# Design review: a minibinder for a MIP18 family-like domain-containing protein

Target sequence: MDSTPIDRRTIVRQLRDVIDPELGVNIVDLGLVYNILIGDDKVVLEYTVTTPGCPMRRYLQQEIEKALESIEEIDNYEAKIVWEPEWNVDMIKDDVEFFAHPPPQQRV

Starting binder: SRRRKEELLTSALNLARRWFEDIRRKIREYESSEDFSEEEFARLKEEEEMKFYMYINVRKILEKFLQ

Here is the predicted structure of the unmutated complex.
């Protein structure tokens, strides 16, 4: 147990740096983050993708893991993809900025 | 709003199409290159396939939204 409490807001702020490669918008504003479960021993992030066949799911998983690893208060984490409820466009936050970032150029 | 979401999806679709078209052009130019390697060509073909499916996926999202 670390003595420093884990702040949900810090996790959300870091996750706003994670860009969905298909739509070019951060995953928080797209509504792709379903749950942040802060337990005694670890943080569990439940997230989804805009399409089940996204060819960059592994890239997205890695970017999420990097964001969680950057939070020094988190000793242990799990980032797990969930499929229910199915994501839809109504989950995009109303205050999303529409100047989307270009998708990253990724190695294949 | 619905209009802003349509604008976001339309922009994402146009960008995804351009990325796919750009990699296709890059591959055509690479095929005649003096420094051709099978390893690099295979990497470019993987990138092309990834960008194709990204384009198709964004297109499906927009089509579903417009229904």

The site on this MIP18 family-like domain-containing protein consisted mostly of loops. The binder's two helices initially covered target Pro21 to Val25, Thr51 to Met56, a hydrophobic patch around Trp87 and Val89, and parts of the proline-rich tail. All structures and binding outcomes here came from computation, not experiment.

## Round 1: R4K/E47S

The R4K/E47S variant, set against the starting design, was predicted to be an equivalent binder and was not kept. Binder Arg4 had only grazed target Val96 and Phe98, and Glu47 target Gln105. Neither replacement made a lasting contact, but there was apparently little to lose.

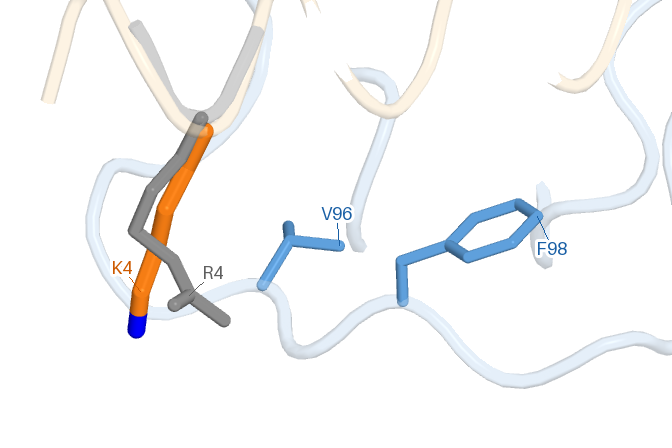
R4K near target Val96 and Phe98, with the old side chain gray, the new one orange and target residues blue. Only one of the repeated predictions is pictured each time, with dashes for its possible hydrogen bonds; the description keeps to bonds found in a majority of the models.

## Round 2: L15V/V58H

For L15V/V58H, predicted binding deteriorated sharply. Binder Leu15 had rested on target Pro103, and Val58 on target Glu22 and Leu23. The variant could not be placed reliably, so a poor fit for the larger, polar histidine remained a guess.

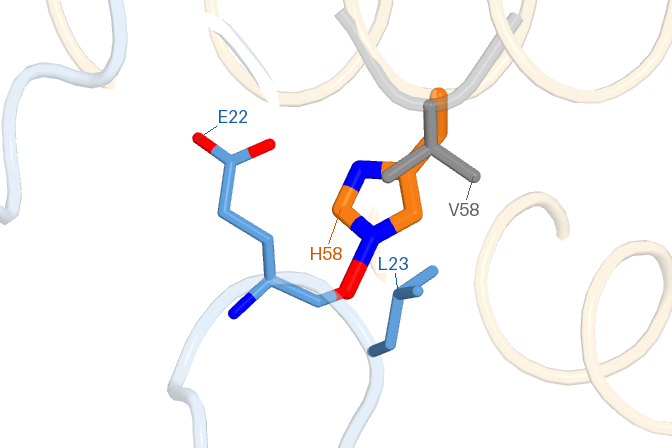
V58H beside target Glu22 and Leu23.

## Round 3: K5E/M50V

Against the starting design, K5E/M50V lost heavily on predicted affinity. Binder Lys5 had hydrogen-bonded to the target's Val89 backbone, while Met50 covered target Pro55, Met56 and Val108. No dependable pose emerged. Either reversing a charge near acidic target residues or shortening the methionine could have been responsible.

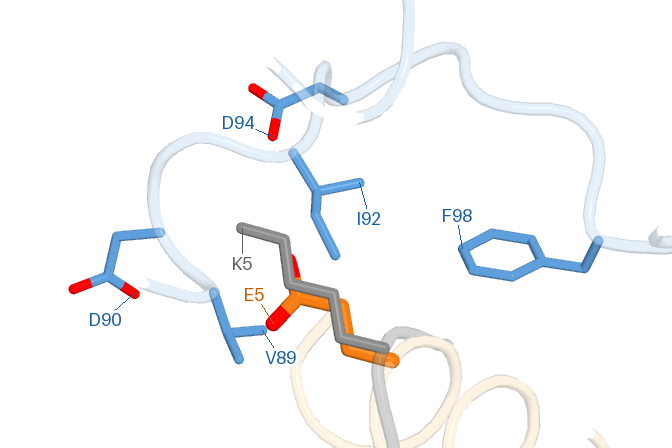
K5E, overlaid on the earlier design's pose, near target Val89, Asp90, Ile92 and Asp94.

## Round 4: F41M/K51R

What F41M/K51R did was boost predicted binding, and both changes were carried forward. The contacts did not explain the gain: on the binder's second helix, position 41 had no stable target partner and position 51 only brushed target Gln105, before and after.

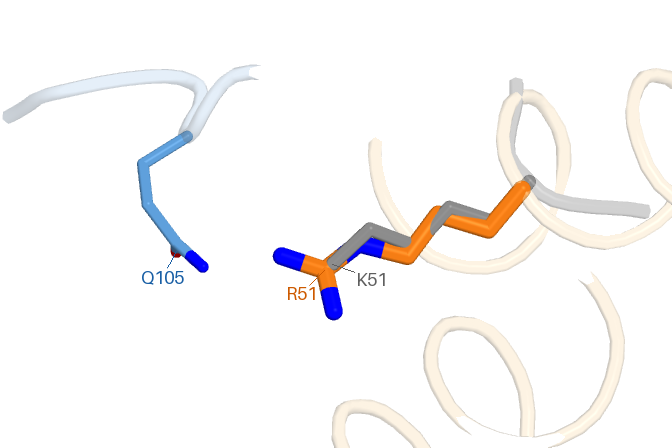
K51R near target Gln105.

## Round 5: L9M/E47K

Modelled binding after L9M/E47K deteriorated greatly. Binder Met9 met target Leu23 and Val89 just as leucine had, whereas Lys47 gave up glutamate's contact with target Gln106. That small difference hardly accounted for so large a drop.

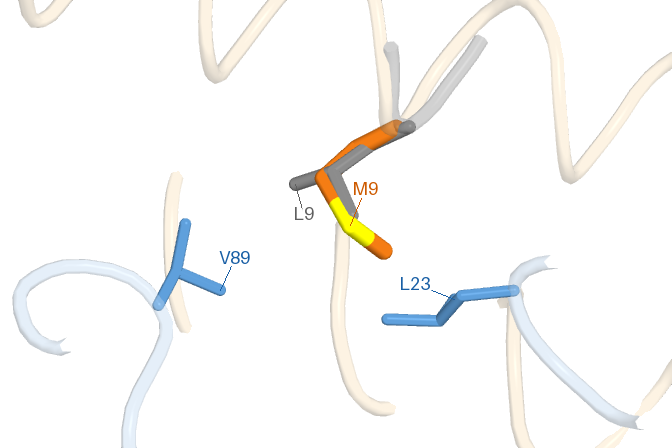
L9M beside target Leu23 and Val89.

## Round 6: A12S/V58L

The A12S/V58L variant, set against the best design so far, was predicted to be a much weaker binder. Both positions kept their partners, and Ser12 added a hydrogen bond to the target's Leu23 backbone, but binder Leu9 lost contact with that residue. The larger side chains may have crowded this spot.

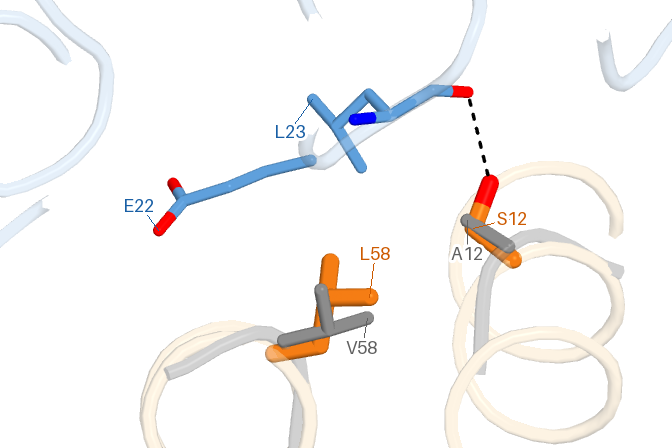
A12S/V58L around target Glu22 and Leu23.

## Round 7: E7A/L15N

For E7A/L15N, predicted binding improved, and both changes were kept. On the binder's first helix, Leu15 had leaned on target Ala100. Asn15 instead hydrogen-bonded to the backbone of target Ala100 and His101 and touched Pro102. Binder Ser11 also gained a bond to Ala100, while Ala7 loosened contact with target Phe98. An amide plausibly suited the tail's exposed backbone, though neither change was tested alone.

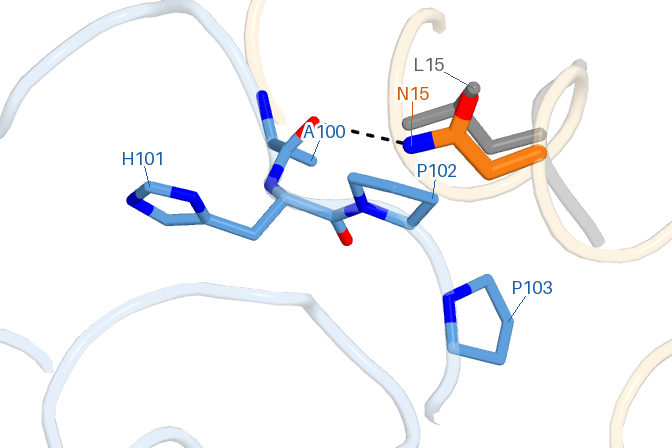
L15N along target Ala100, His101, Pro102 and Pro103.

## Round 8: N15L/W19Y

Against the best design so far, N15L/W19Y lost on predicted affinity. Restoring leucine removed position 15's hydrogen bonds, and binder Ser11 lost its own. Tyr19 traded tryptophan's contact with target Met56 for a backbone bond to target Pro104, apparently without making up the difference.

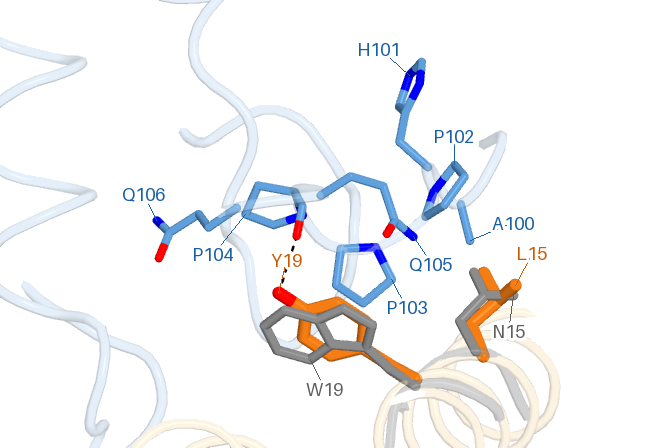
N15L/W19Y along the target stretch from Ala100 to Gln106.

## Round 9: R4V/N15I

The effect of R4V/N15I was to reduce predicted binding. Binder Ile15 lay against target Ala100 and Pro103 but could not replace asparagine's hydrogen bonds, and Val4 lacked the bond Arg4 now made to the target's Val96 backbone. Hydrophobic contact again seemed a poor substitute for bonding to the tail.

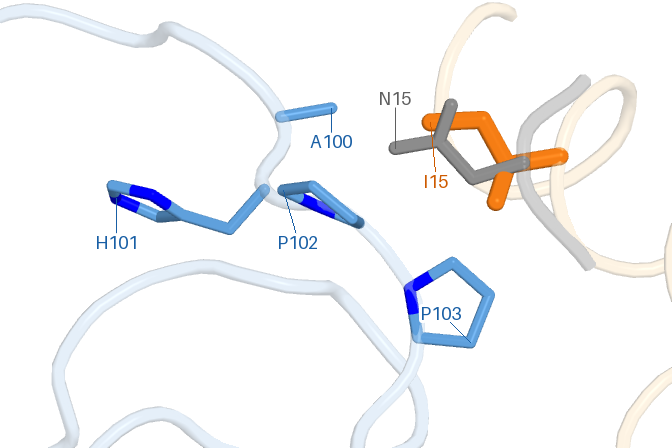
N15I beside target Ala100, His101, Pro102 and Pro103.

## Round 10: A16Q/W19A

Computed binding after A16Q/W19A improved, making this the best design so far. Binder Ala16 had lacked a stable partner, whereas Gln16 hydrogen-bonded to the backbone of target Pro21 and Glu22 and touched Pro103, bridging loop and tail. Ala19 surrendered most of tryptophan's packing, and binder Arg51 gained a bond to the target's Pro104 backbone. Removing the bulky ring may have made room for this arrangement.

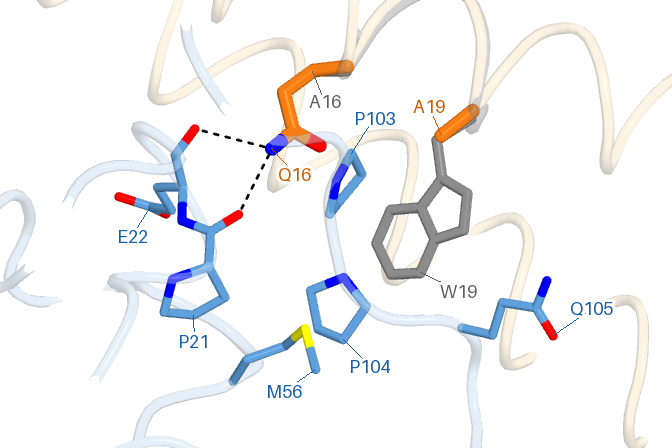
A16Q/W19A among target Pro21, Glu22, Met56, Pro103 and Pro104.

## Round 11: L8Y/Q16K

The L8Y/Q16K variant was predicted to be a far weaker binder than the best design so far. Binder Leu8 had nestled among target Val25, Val96, Phe98 and Ala100. Tyrosine, perhaps too large, left those tail residues for target Leu23 and Val25. Lys16 kept the backbone bond to target Pro21 but lost the one to Glu22.

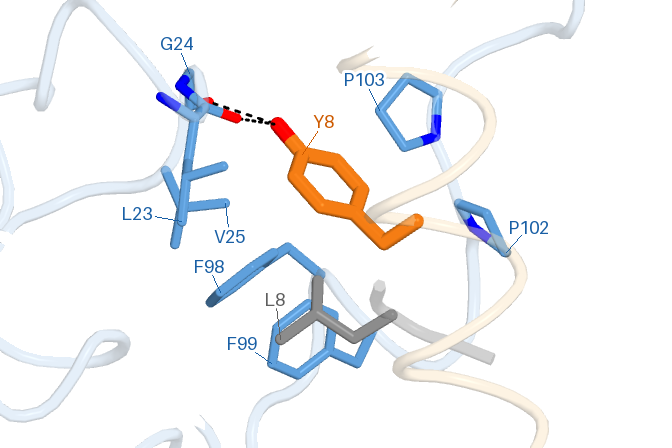
L8Y near target Leu23, Val25, Phe98 and Phe99.

## Round 12: L8V/I61V

For L8V/I61V, predicted binding persisted about unchanged, and neither change was adopted. Binder Val8 left target Val25 but touched the tail from Val96 to Ala100, preserving its backbone bond with Phe98. Val61 kept target Trp87 and lost Thr51. Smaller aliphatic residues seemed tolerable in this pairing.

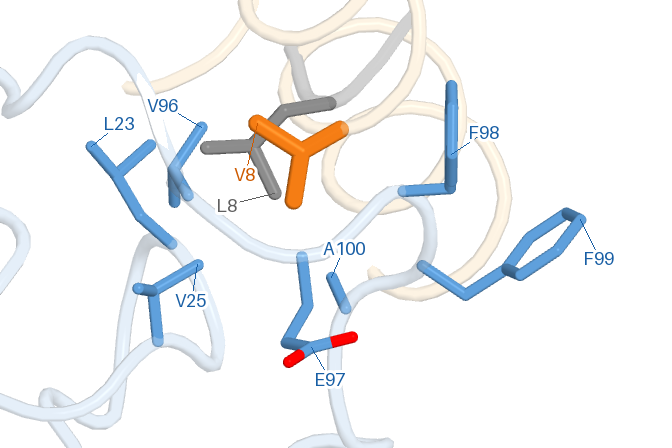
L8V near target Val25 and the stretch from Val96 to Ala100.

## Round 13: M54K/F65N

Against the best design so far, M54K/F65N lost badly on predicted affinity. Binder Met54 had sat among target Pro21, Glu22, Pro55 and Met56. Lysine lost both prolines, while Asn65 still touched target Val89. New polar contacts, including a bond from Lys54 to the target's Pro104 backbone, apparently could not replace the hydrophobic surface.

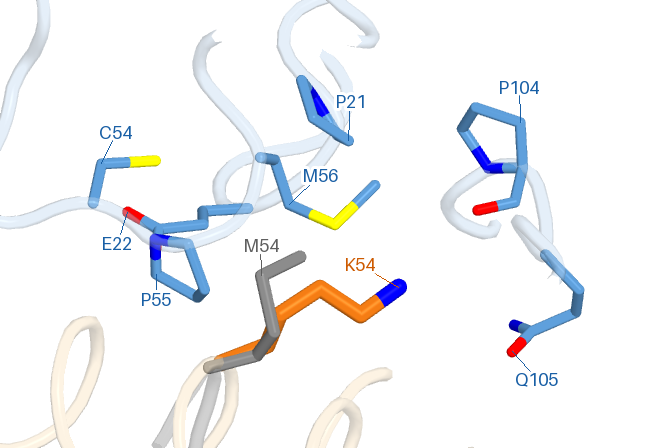
M54K among target Pro21, Glu22, Pro55, Met56 and Pro104.

## Round 14: Q16H/E47N

What Q16H/E47N did was leave predicted binding roughly as it was, so it was not kept. Binder His16 reproduced glutamine's backbone bonds to target Pro21 and Glu22, suggesting that it could fill the same role. Asn47 let go of target Gln106 at no evident cost.

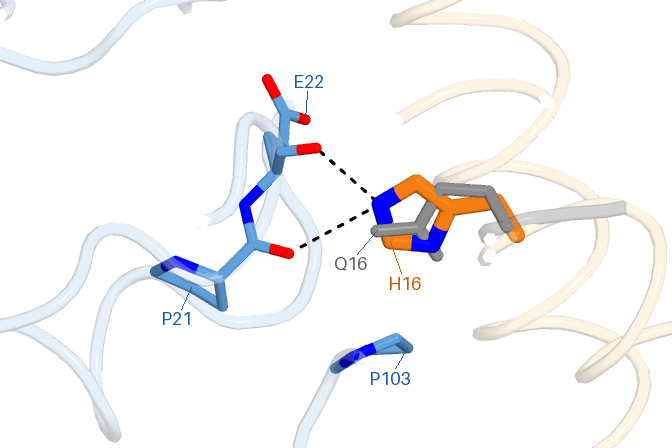
Q16H beside target Pro21, Glu22 and Pro103.

## Round 15: A7R/L8H

Modelled binding after A7R/L8H deteriorated. Binder Arg7 lost alanine's contact with target Phe98, while His8 kept only Phe98 among leucine's partners. Binder Arg4 and Ser11 also lost their bonds to the tail. A polar ring probably suited this hydrophobic cluster poorly.

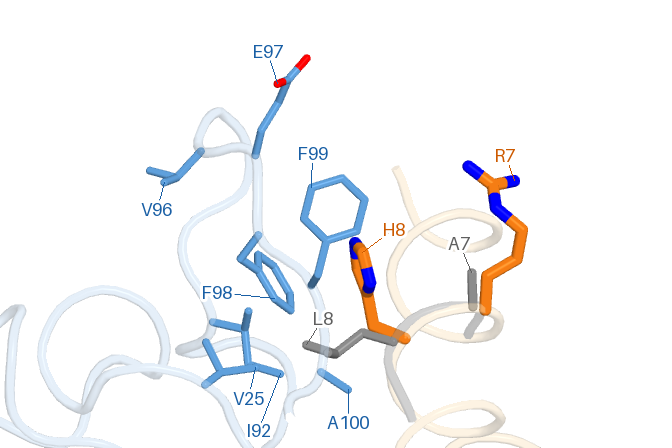
A7R/L8H near target Val25, Val96, Phe98 and Ala100.

## Round 16: Q16A/I27V

The Q16A/I27V variant, set against the best design so far, was predicted to be a weaker binder. Binder Ala16 could not make glutamine's bonds to target Pro21 and Glu22, and Asn15 lost its bond to target His101. Position 27 had no lasting target contact either way, making Q16A the likelier cause.

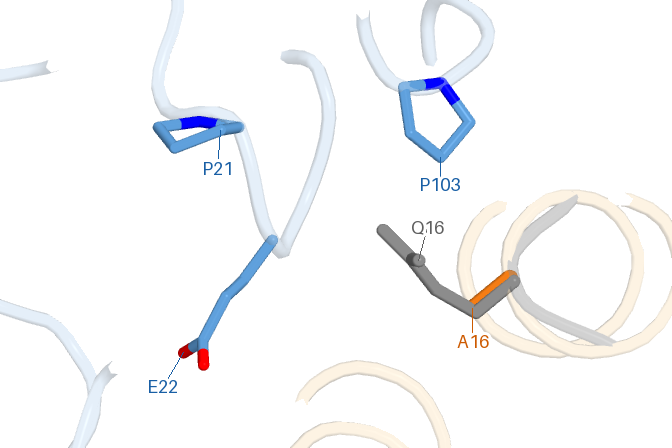
Q16A beside target Pro21, Glu22 and Pro103.

## Round 17: E47R/V58S

For E47R/V58S, predicted binding deteriorated. Binder Arg47 added a bond to the target's Gln106 backbone, but Ser58 only skimmed target Glu22 and Leu23, where valine had packed. Binder Asn57 also lost its bond to target Thr51. Serine was probably too small and polar to seat this part of the helix.

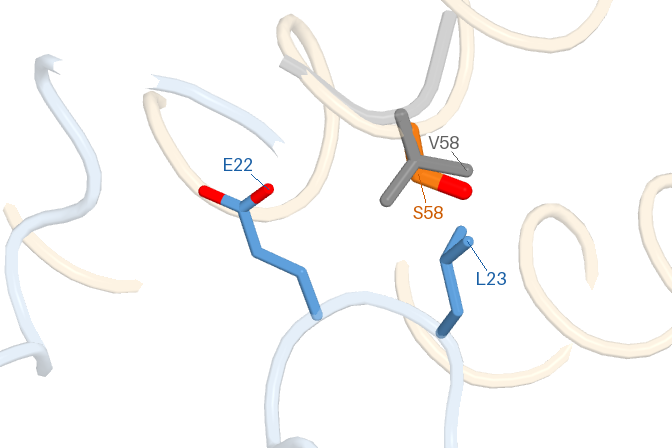
V58S beside target Glu22 and Leu23.

## The final design: E7A/L15N/A16Q/W19A/F41M/K51R

The best design overall came from round 10, retained the changes of rounds 4 and 7, and was predicted with a confident interface to bind far better than the start.

Final sequence: SRRRKEALLTSALNNQRRAFEDIRRKIREYESSEDFSEEEMARLKEEEEMRFYMYINVRKILEKFLQ

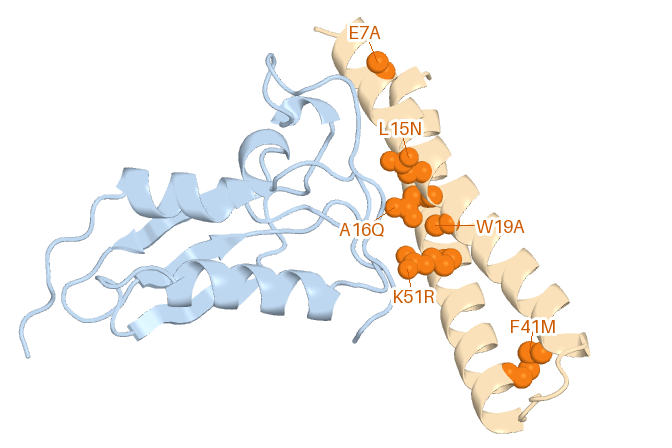
The final complex, with the target pale blue, the binder pale orange and side chains that differ from the start as orange spheres.

On the binder's first helix, the predictions favored hydrogen bonds to exposed target backbone: Arg4, Ser11 and Asn15 along the tail, and glutamine or histidine at 16 against Pro21 and Glu22, alongside a small residue at 19. They also favored leucine or valine at 8, next to target Val96 and Phe98.

The favored hydrophobic core placed binder Leu9, Ala12 and Val58 on target Leu23, Met50 and Met54 on target Pro55 and Met56, isoleucine or valine at 61 on target Trp87, and Phe65 on target Val89.

Because changes came in pairs, single-position preferences remained inferences. With that caveat, the predictions argued against polar rings at binder position 8, aliphatic residues at 15, alanine or lysine at 16, charge reversal at 5, lysine at 54, and changes of size or polarity in the core around target Leu23.